Researcher: The target is cytidine deaminase from Sordariomycetes.

Target sequence: MAPLPSSPPLHASSDAAVVAATCAAHGLSLSEFAALRSAAVAAKTVAYCPYSRFRVGAALLPADTDNSNSSSAGGDGAPAVIKGCNVENASYPVGMCAERVGFGAAAAQGVTRFKALAVATDISPPASPCGMCRQAIREFCMSDMPIIMFDKNEDYVVLTVEEILPMSFGPDQLPPAGAPGT

Starting minibinder: MELTPRQKIIVHNAYMAVVMHAGGSGYSDEQIREVVQERLELHKEDDDFSDELIERILEYLFS

Predicted starting complex, target first:
Amino acid sequence: MAPLPSSPPLHASSDAAVVAATCAAHGLSLSEFAALRSAAVAAKTVAYCPYSRFRVGAALLPADTDNSNSSSAGGDGAPAVIKGCNVENASYPVGMCAERVGFGAAAAQGVTRFKALAVATDISPPASPCGMCRQAIREFCMSDMPIIMFDKNEDYVVLTVEEILPMSFGPDQLPPAGAPGT
Amino acid sequence: MELTPRQKIIVHNAYMAVVMHAGGSGYSDEQIREVVQERLELHKEDDDFSDELIERILEYLFS
């Protein structure tokens, strides 16, 4: 088993050449990347996280369909993306992560296949999806699909679904003994 | 130290949200502690999280 990358490169979303390279590597247009970035950041702002105050926003780009007879969704020509945000609960296990909310919203619209996922949080470097969200991602997403993780400055890391699975907890990443979740 | 039921919910959610999202991203324990501290500080006015209480909570969580 190959070791996990210890430090995936952080990309500046303001660097047009870097963004273009990301898009080329993952089969995204520049407008699709921009729509994912904008939607994930916007979804973060409406997170229901009164307890943690840890906001997470998610944006899902549906898989390509034949659109020869239509423009992009939205009045400004931007590609249609489906948003989610975290929804906390006083009983912690009832809470829903942004990605799962996004998948639920997508499924309610008949959309279950995707070509990209973006997430946005308020920390830096970028946060990765938690274990429950990784399982939801596995259900709906191909192994080569990009997951774009934006930090508080909207700079990002991109990993594929296959790559994020090896980002599981190791022994040195576990919470201290007696902490919640041990 | 006695936390109200709401304060316990806040601490549990803040700790878990940060650990579950940052712990798998290569954050050090000190970086995780700092992020948890920042989340708890947002509750100072509305939920009686004084600087002293926050420090005691962090010592308990990260001791």

Modeller: All structures and binding outcomes here are computed predictions, not measurements.

Researcher: What do N13->H and A17->L, in the binder's first helix, do?

Modeller: Predicted affinity is essentially unchanged, so the starting design remains the current lead. Histidine keeps asparagine's contacts with target Y51 and S52, reaches E88, A90 and Y92, and hydrogen-bonds to the N89 backbone. Leucine adds target S52 and Y92 to alanine's F54 contact, while binder A14 loses S52. The extra contacts bring no net benefit.

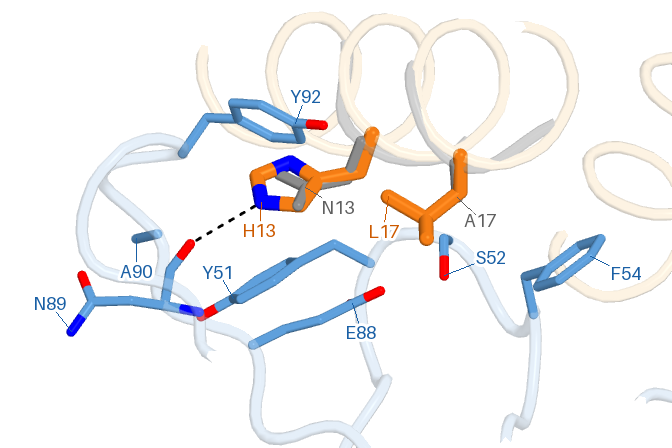
N13->H and A17->L near target Y51, F54, N89 and Y92, with old side chains gray, new ones orange and target residues blue. Each close-up shows one of several predicted models, with close polar atoms joined by dashes; some don't hold up in repeat predictions, and the text doesn't count them.

Researcher: And A14->G in that helix, with G26->S in the following loop?

Modeller: Predicted affinity falls, and the binder cannot be placed reliably. A14 rested against target S52, while G26 had no steady partner. Glycine may loosen the helix, or serine may restrict the loop.

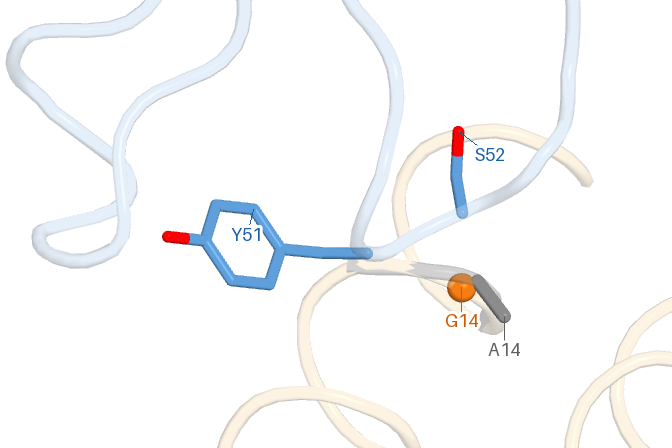
A14->G beside target Y51 and S52.

Researcher: What about N13->H with S25->A, at the first helix's end?

Modeller: Predicted affinity rises, making this the current lead. H13 again spreads its contacts and bonds to the target's N89 backbone. A25 gives up serine's side-chain hydrogen bonds to target S128, but touches A127 and bonds to S128 through its backbone. Binder G24 gains backbone bonds to target S128 and R134, while binder A14 and V35 lose packing. Neither substitution can be credited alone.

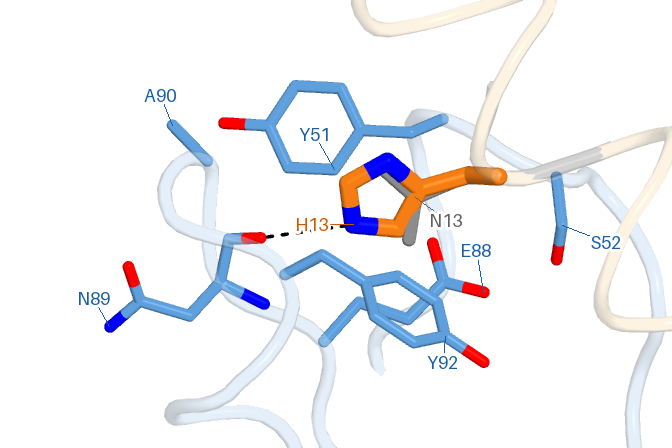
N13->H among target Y51, S52, E88, N89, A90 and Y92.

Researcher: How does H13->F compare?

Modeller: It is inferior by the score. Phenylalanine packs against the same residues, but its ring cannot hydrogen-bond to target N89, and binder G24 loses its bonds too. This suggests the site rewards a polar group as well as a ring.

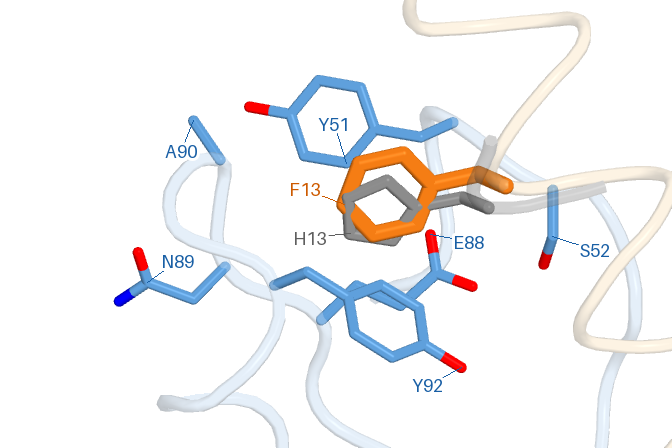
H13->F near target Y51, N89 and Y92.

Researcher: Take R6->F in the first helix and H43->W in the second.

Modeller: Predicted affinity falls sharply, with no dependable binding arrangement. R6 only grazed target Y51, whereas H43 bonded to its backbone and lay against Y51 and R53. Bulky tryptophan may not fit there, though this trial cannot separate the substitutions.

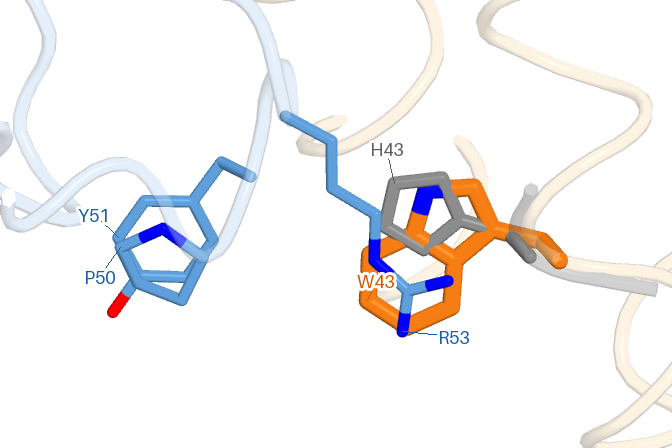
H43->W beside target P50, Y51 and R53.

Researcher: What follows from H12->L in the first helix and Y27->I in the loop?

Modeller: This is expected to be a much weaker binder, and its placement is uncertain. H12 contacted target Y92. Y27 covered target I123 and P125 and bonded to the S124 and P125 backbone, which an isoleucine side chain cannot do. Either change could matter.

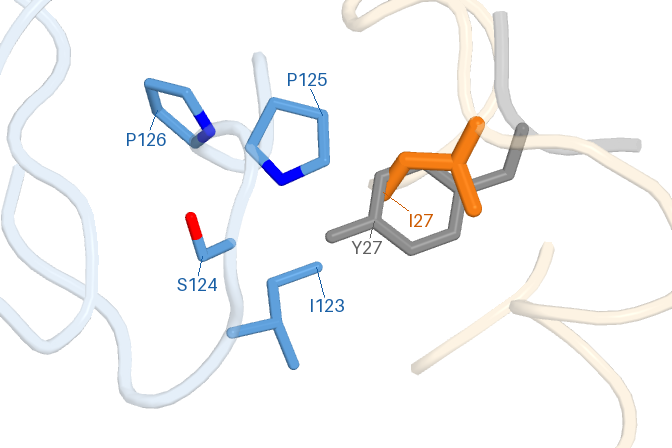
Y27->I beside target I123, S124 and P125.

Researcher: And A14->I with R39->F, one in each helix?

Modeller: The modelled interface improves, and both join the current lead. I14 settles against target S52, which alanine only brushed. F39 trades arginine's bond to the target R53 backbone for packing on R53 and I123, keeping F54, although binder H43 stops packing on target Y51. Better nonpolar coverage plausibly explains the pair's gain.

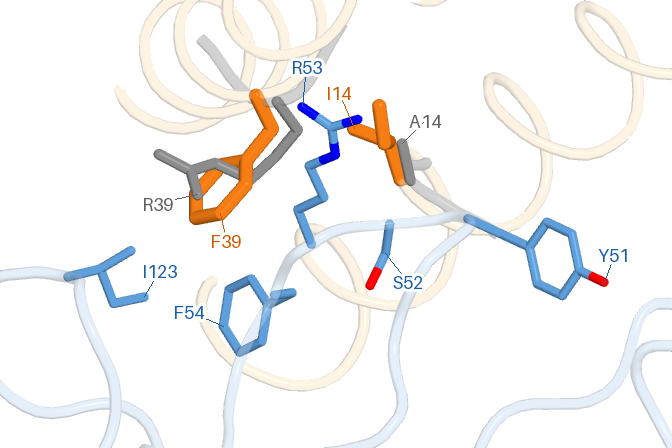
R39->F and A14->I near target S52, R53, F54 and I123.

Researcher: Suppose I10->R, in the first helix, accompanies Y27->I.

Modeller: Predicted affinity is far lower, and no trustworthy pose emerges. A charged side chain replaces the isoleucine that lay on target Y51, and the loop again lacks its tyrosine. Both trials containing Y27->I fare badly, but neither isolates it.

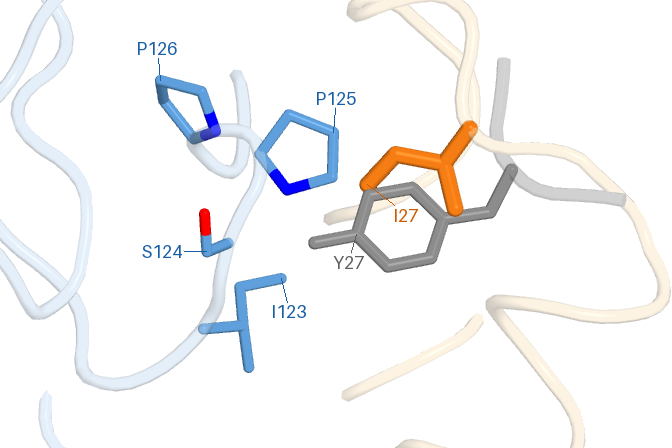
Y27->I alongside target I123 through P126.

Researcher: What does H43->I do alone?

Modeller: Predicted affinity falls steeply, leaving the pose unresolved. Histidine bonded to the target's Y51 backbone and leaned on R53. Isoleucine has neither its flat ring nor its nitrogens, so that shape and polarity probably matter.

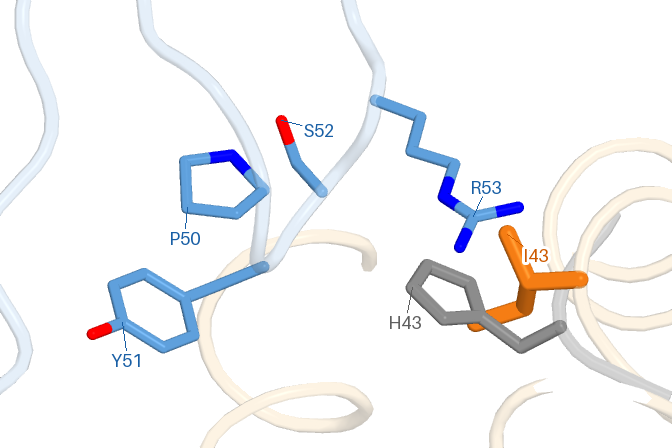
H43->I laid onto the earlier design's pose, near target Y51 and R53.

Researcher: How about M20->D in the first helix?

Modeller: It is superior by the score and becomes the current lead. Aspartate contacts target C130 as methionine did, and binder H21 now reaches C130 too, while binder G24 and A25 lose their backbone bonds to target S128. A shorter side chain may make room for H21, but the contacts reveal no role for the charge.

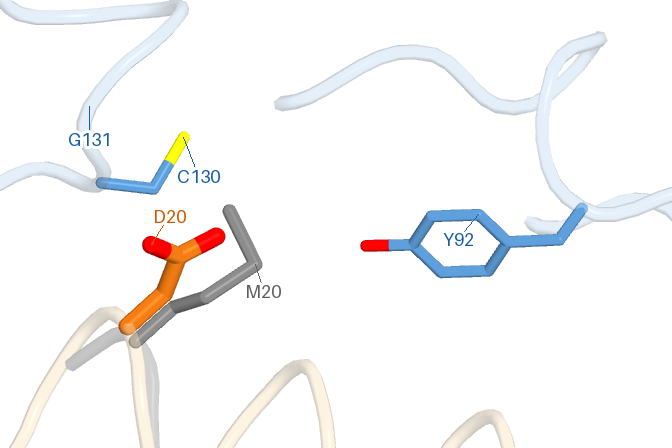
M20->D near target Y92, C130 and G131.

Researcher: What happens with H13->Y and Y27->K?

Modeller: The modelled interface deteriorates greatly. Y13 keeps most of histidine's contacts, including the bond to target N89. K27 still packs on and bonds to target P125, but loses I123 and the S124 bond. The loop may be responsible, though tyrosine's bulk at position 13 could contribute.

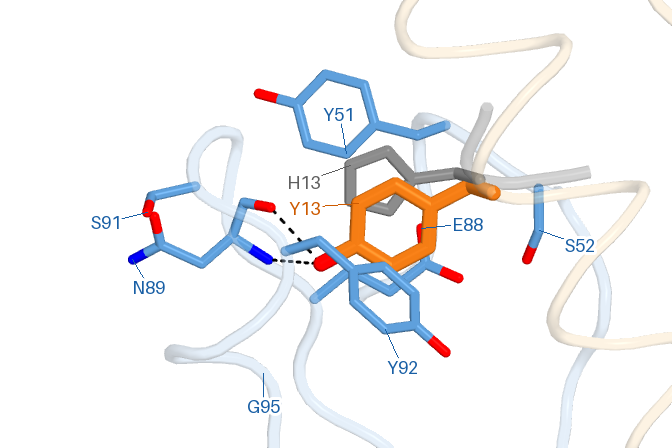
H13->Y among target Y51, E88, N89 and Y92.

Researcher: And H12->F together with F39->D?

Modeller: That pair is far inferior by the score. F12 retains the contact with target Y92, but D39 merely skims S52 and F54, where phenylalanine covered R53, F54 and I123. A short, charged group probably suits this largely nonpolar patch poorly.

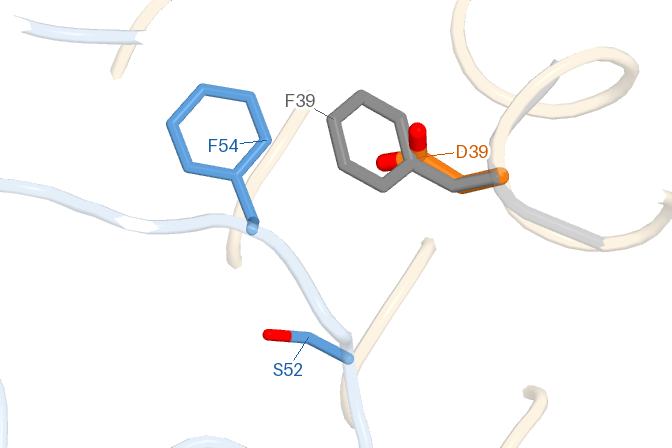
F39->D near target S52 and F54, with the old binder laid onto the new pose.

Researcher: Consider Y27->F with L42->M in the second helix.

Modeller: Predicted affinity is lower. M42 preserves leucine's packing and backbone bond with target R53. F27 still lies on target I123 and P125 but loses the bonds to the S124 and P125 backbone, pointing to the missing hydroxyl as the likelier cause.

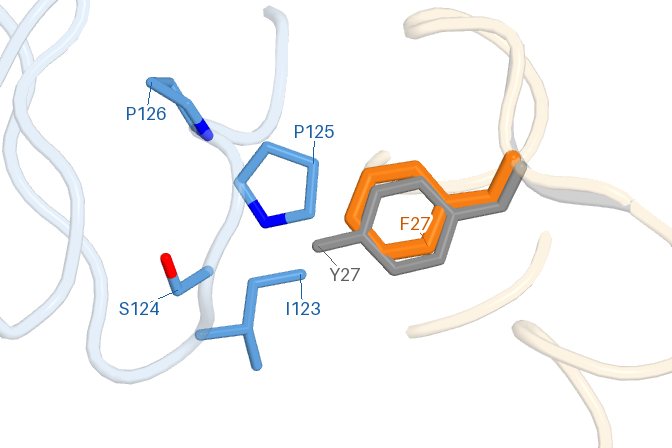
Y27->F against target I123, S124 and P125.

Researcher: What of R6->L and A25->L, at opposite ends of the first helix?

Modeller: A much weaker binder is expected. L6 contacts target Y51 more fully, and L25 extends beyond A127 to P8, P126 and S128. Binder D20 gains a bond to target Y92, but binder H21 shifts from target C130 to A127, and binder G24 loses its bond to target R134. The larger residue at 25 may displace this end of the helix.

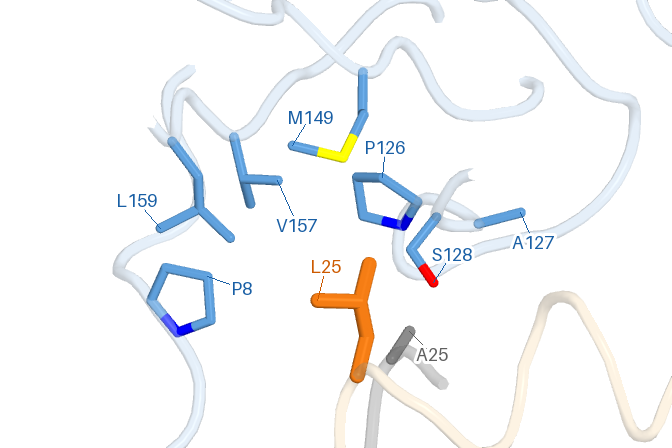
A25->L among target P8, P126, A127 and S128.

Researcher: How do I14->Y and A22->S, both in the first helix, fare?

Modeller: Predicted affinity is much lower, without a convincing pose. I14 sat against target S52, and A22 hardly reached target I123. Tyrosine may be too large, though serine could also destabilize the helix.

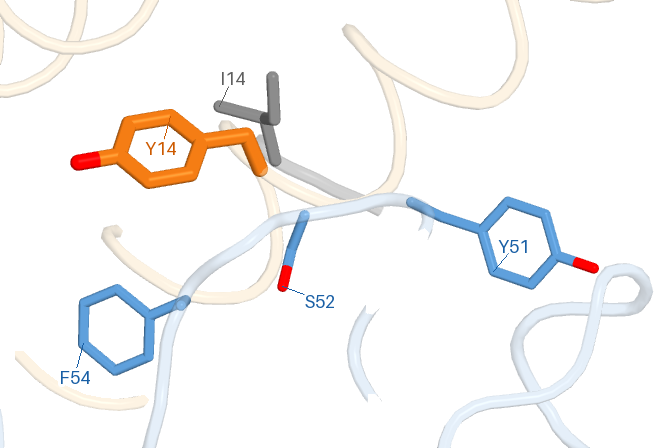
I14->Y near target Y51, S52 and F54.

Researcher: And F39->I with D46->Q, in the loop after the second helix?

Modeller: The modelled interface deteriorates markedly. I39 makes only glancing contact with target S52, R53 and F54, and neutral glutamine forfeits aspartate's salt bridge to R53. Binder L42 also loses its bond to that arginine, while binder H43 gains one. Lost packing and lost charge pairing may both contribute.

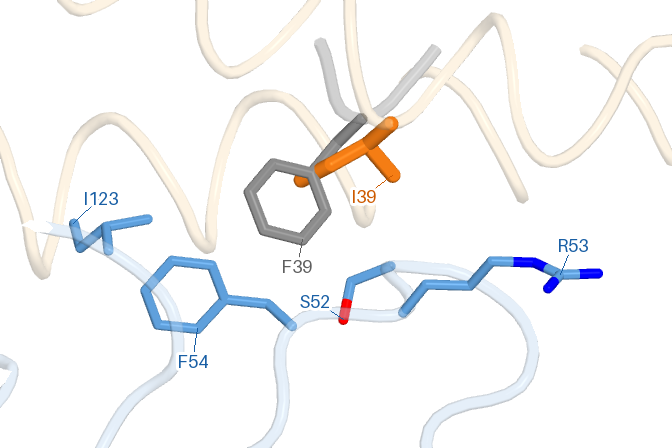
F39->I beside target S52, R53, F54 and I123.

Researcher: What does V35->M do in the second helix?

Modeller: Predicted affinity falls a long way. Methionine packs against target I123, which valine scarcely touched. However, binder H21 moves from target C130 to A127, and binder A25 loses A127. The extra length may shift the binder, but these small changes hardly explain so large a fall.

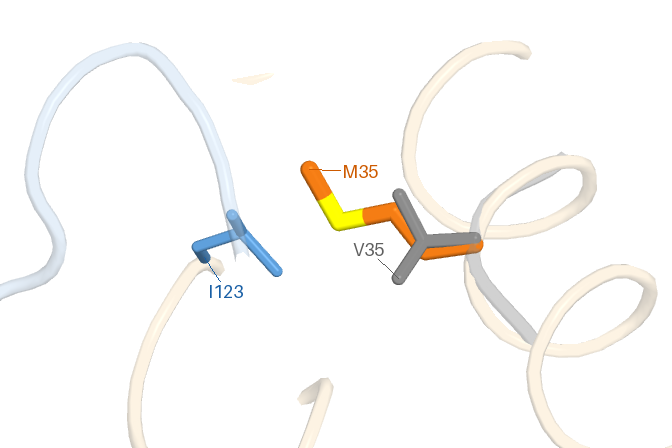
V35->M beside target I123, with the old binder laid onto the new pose.

Researcher: And D20->T?

Modeller: This is expected to be a weaker binder. Threonine only brushes target S128 and C130, and binder H21 loses C130, although binder G24 and A25 regain their bonds to S128. Taken with methionine's result, this suggests packing around C130 matters more than those bonds.

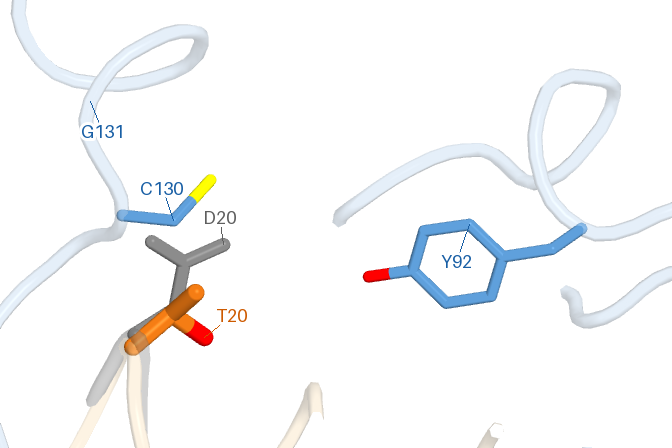
D20->T near target Y92, C130 and G131.

Researcher: Which design is best overall?

Modeller: The one carrying N13->H, A14->I, M20->D, S25->A and R39->F. Its predicted affinity is far higher than the starting design's, and its interface is modelled with confidence.

Final sequence: MELTPRQKIIVHHIYMAVVDHAGGAGYSDEQIREVVQEFLELHKEDDDFSDELIERILEYLFS

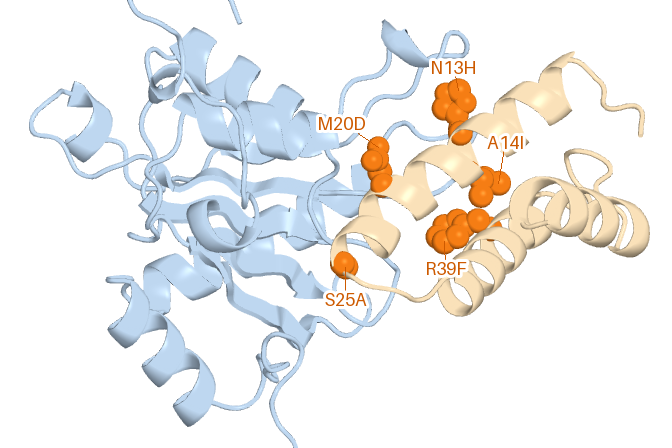
The final complex, with the target pale blue, the binder pale orange and side chains differing from the start as orange spheres.

Researcher: What does this target want from a binder?

Modeller: The predictions favor polar rings that pack while hydrogen-bonding to the target's backbone: binder H13 to N89, Y27 to S124 and P125, and H43 to Y51. Single substitutions support both histidines, whereas the evidence for Y27 comes from pairs. They also favor aspartate at binder position 20, beside target C130.

Paired substitutions suggest isoleucine at 14 against target S52, a small residue at 25 by A127, phenylalanine at 39 over F54 and I123, and an acid at 46 facing R53. Binder I9 and I10 cover target Y51, binder H12 and M16 meet target Y92, and binder A17, V18 and H21 contact target F54.

The predictions argue against stripping polarity from those rings, putting aspartate or isoleucine at 39, or adding further bulk at 14, 25 or 35, where crowding may outweigh any new contacts.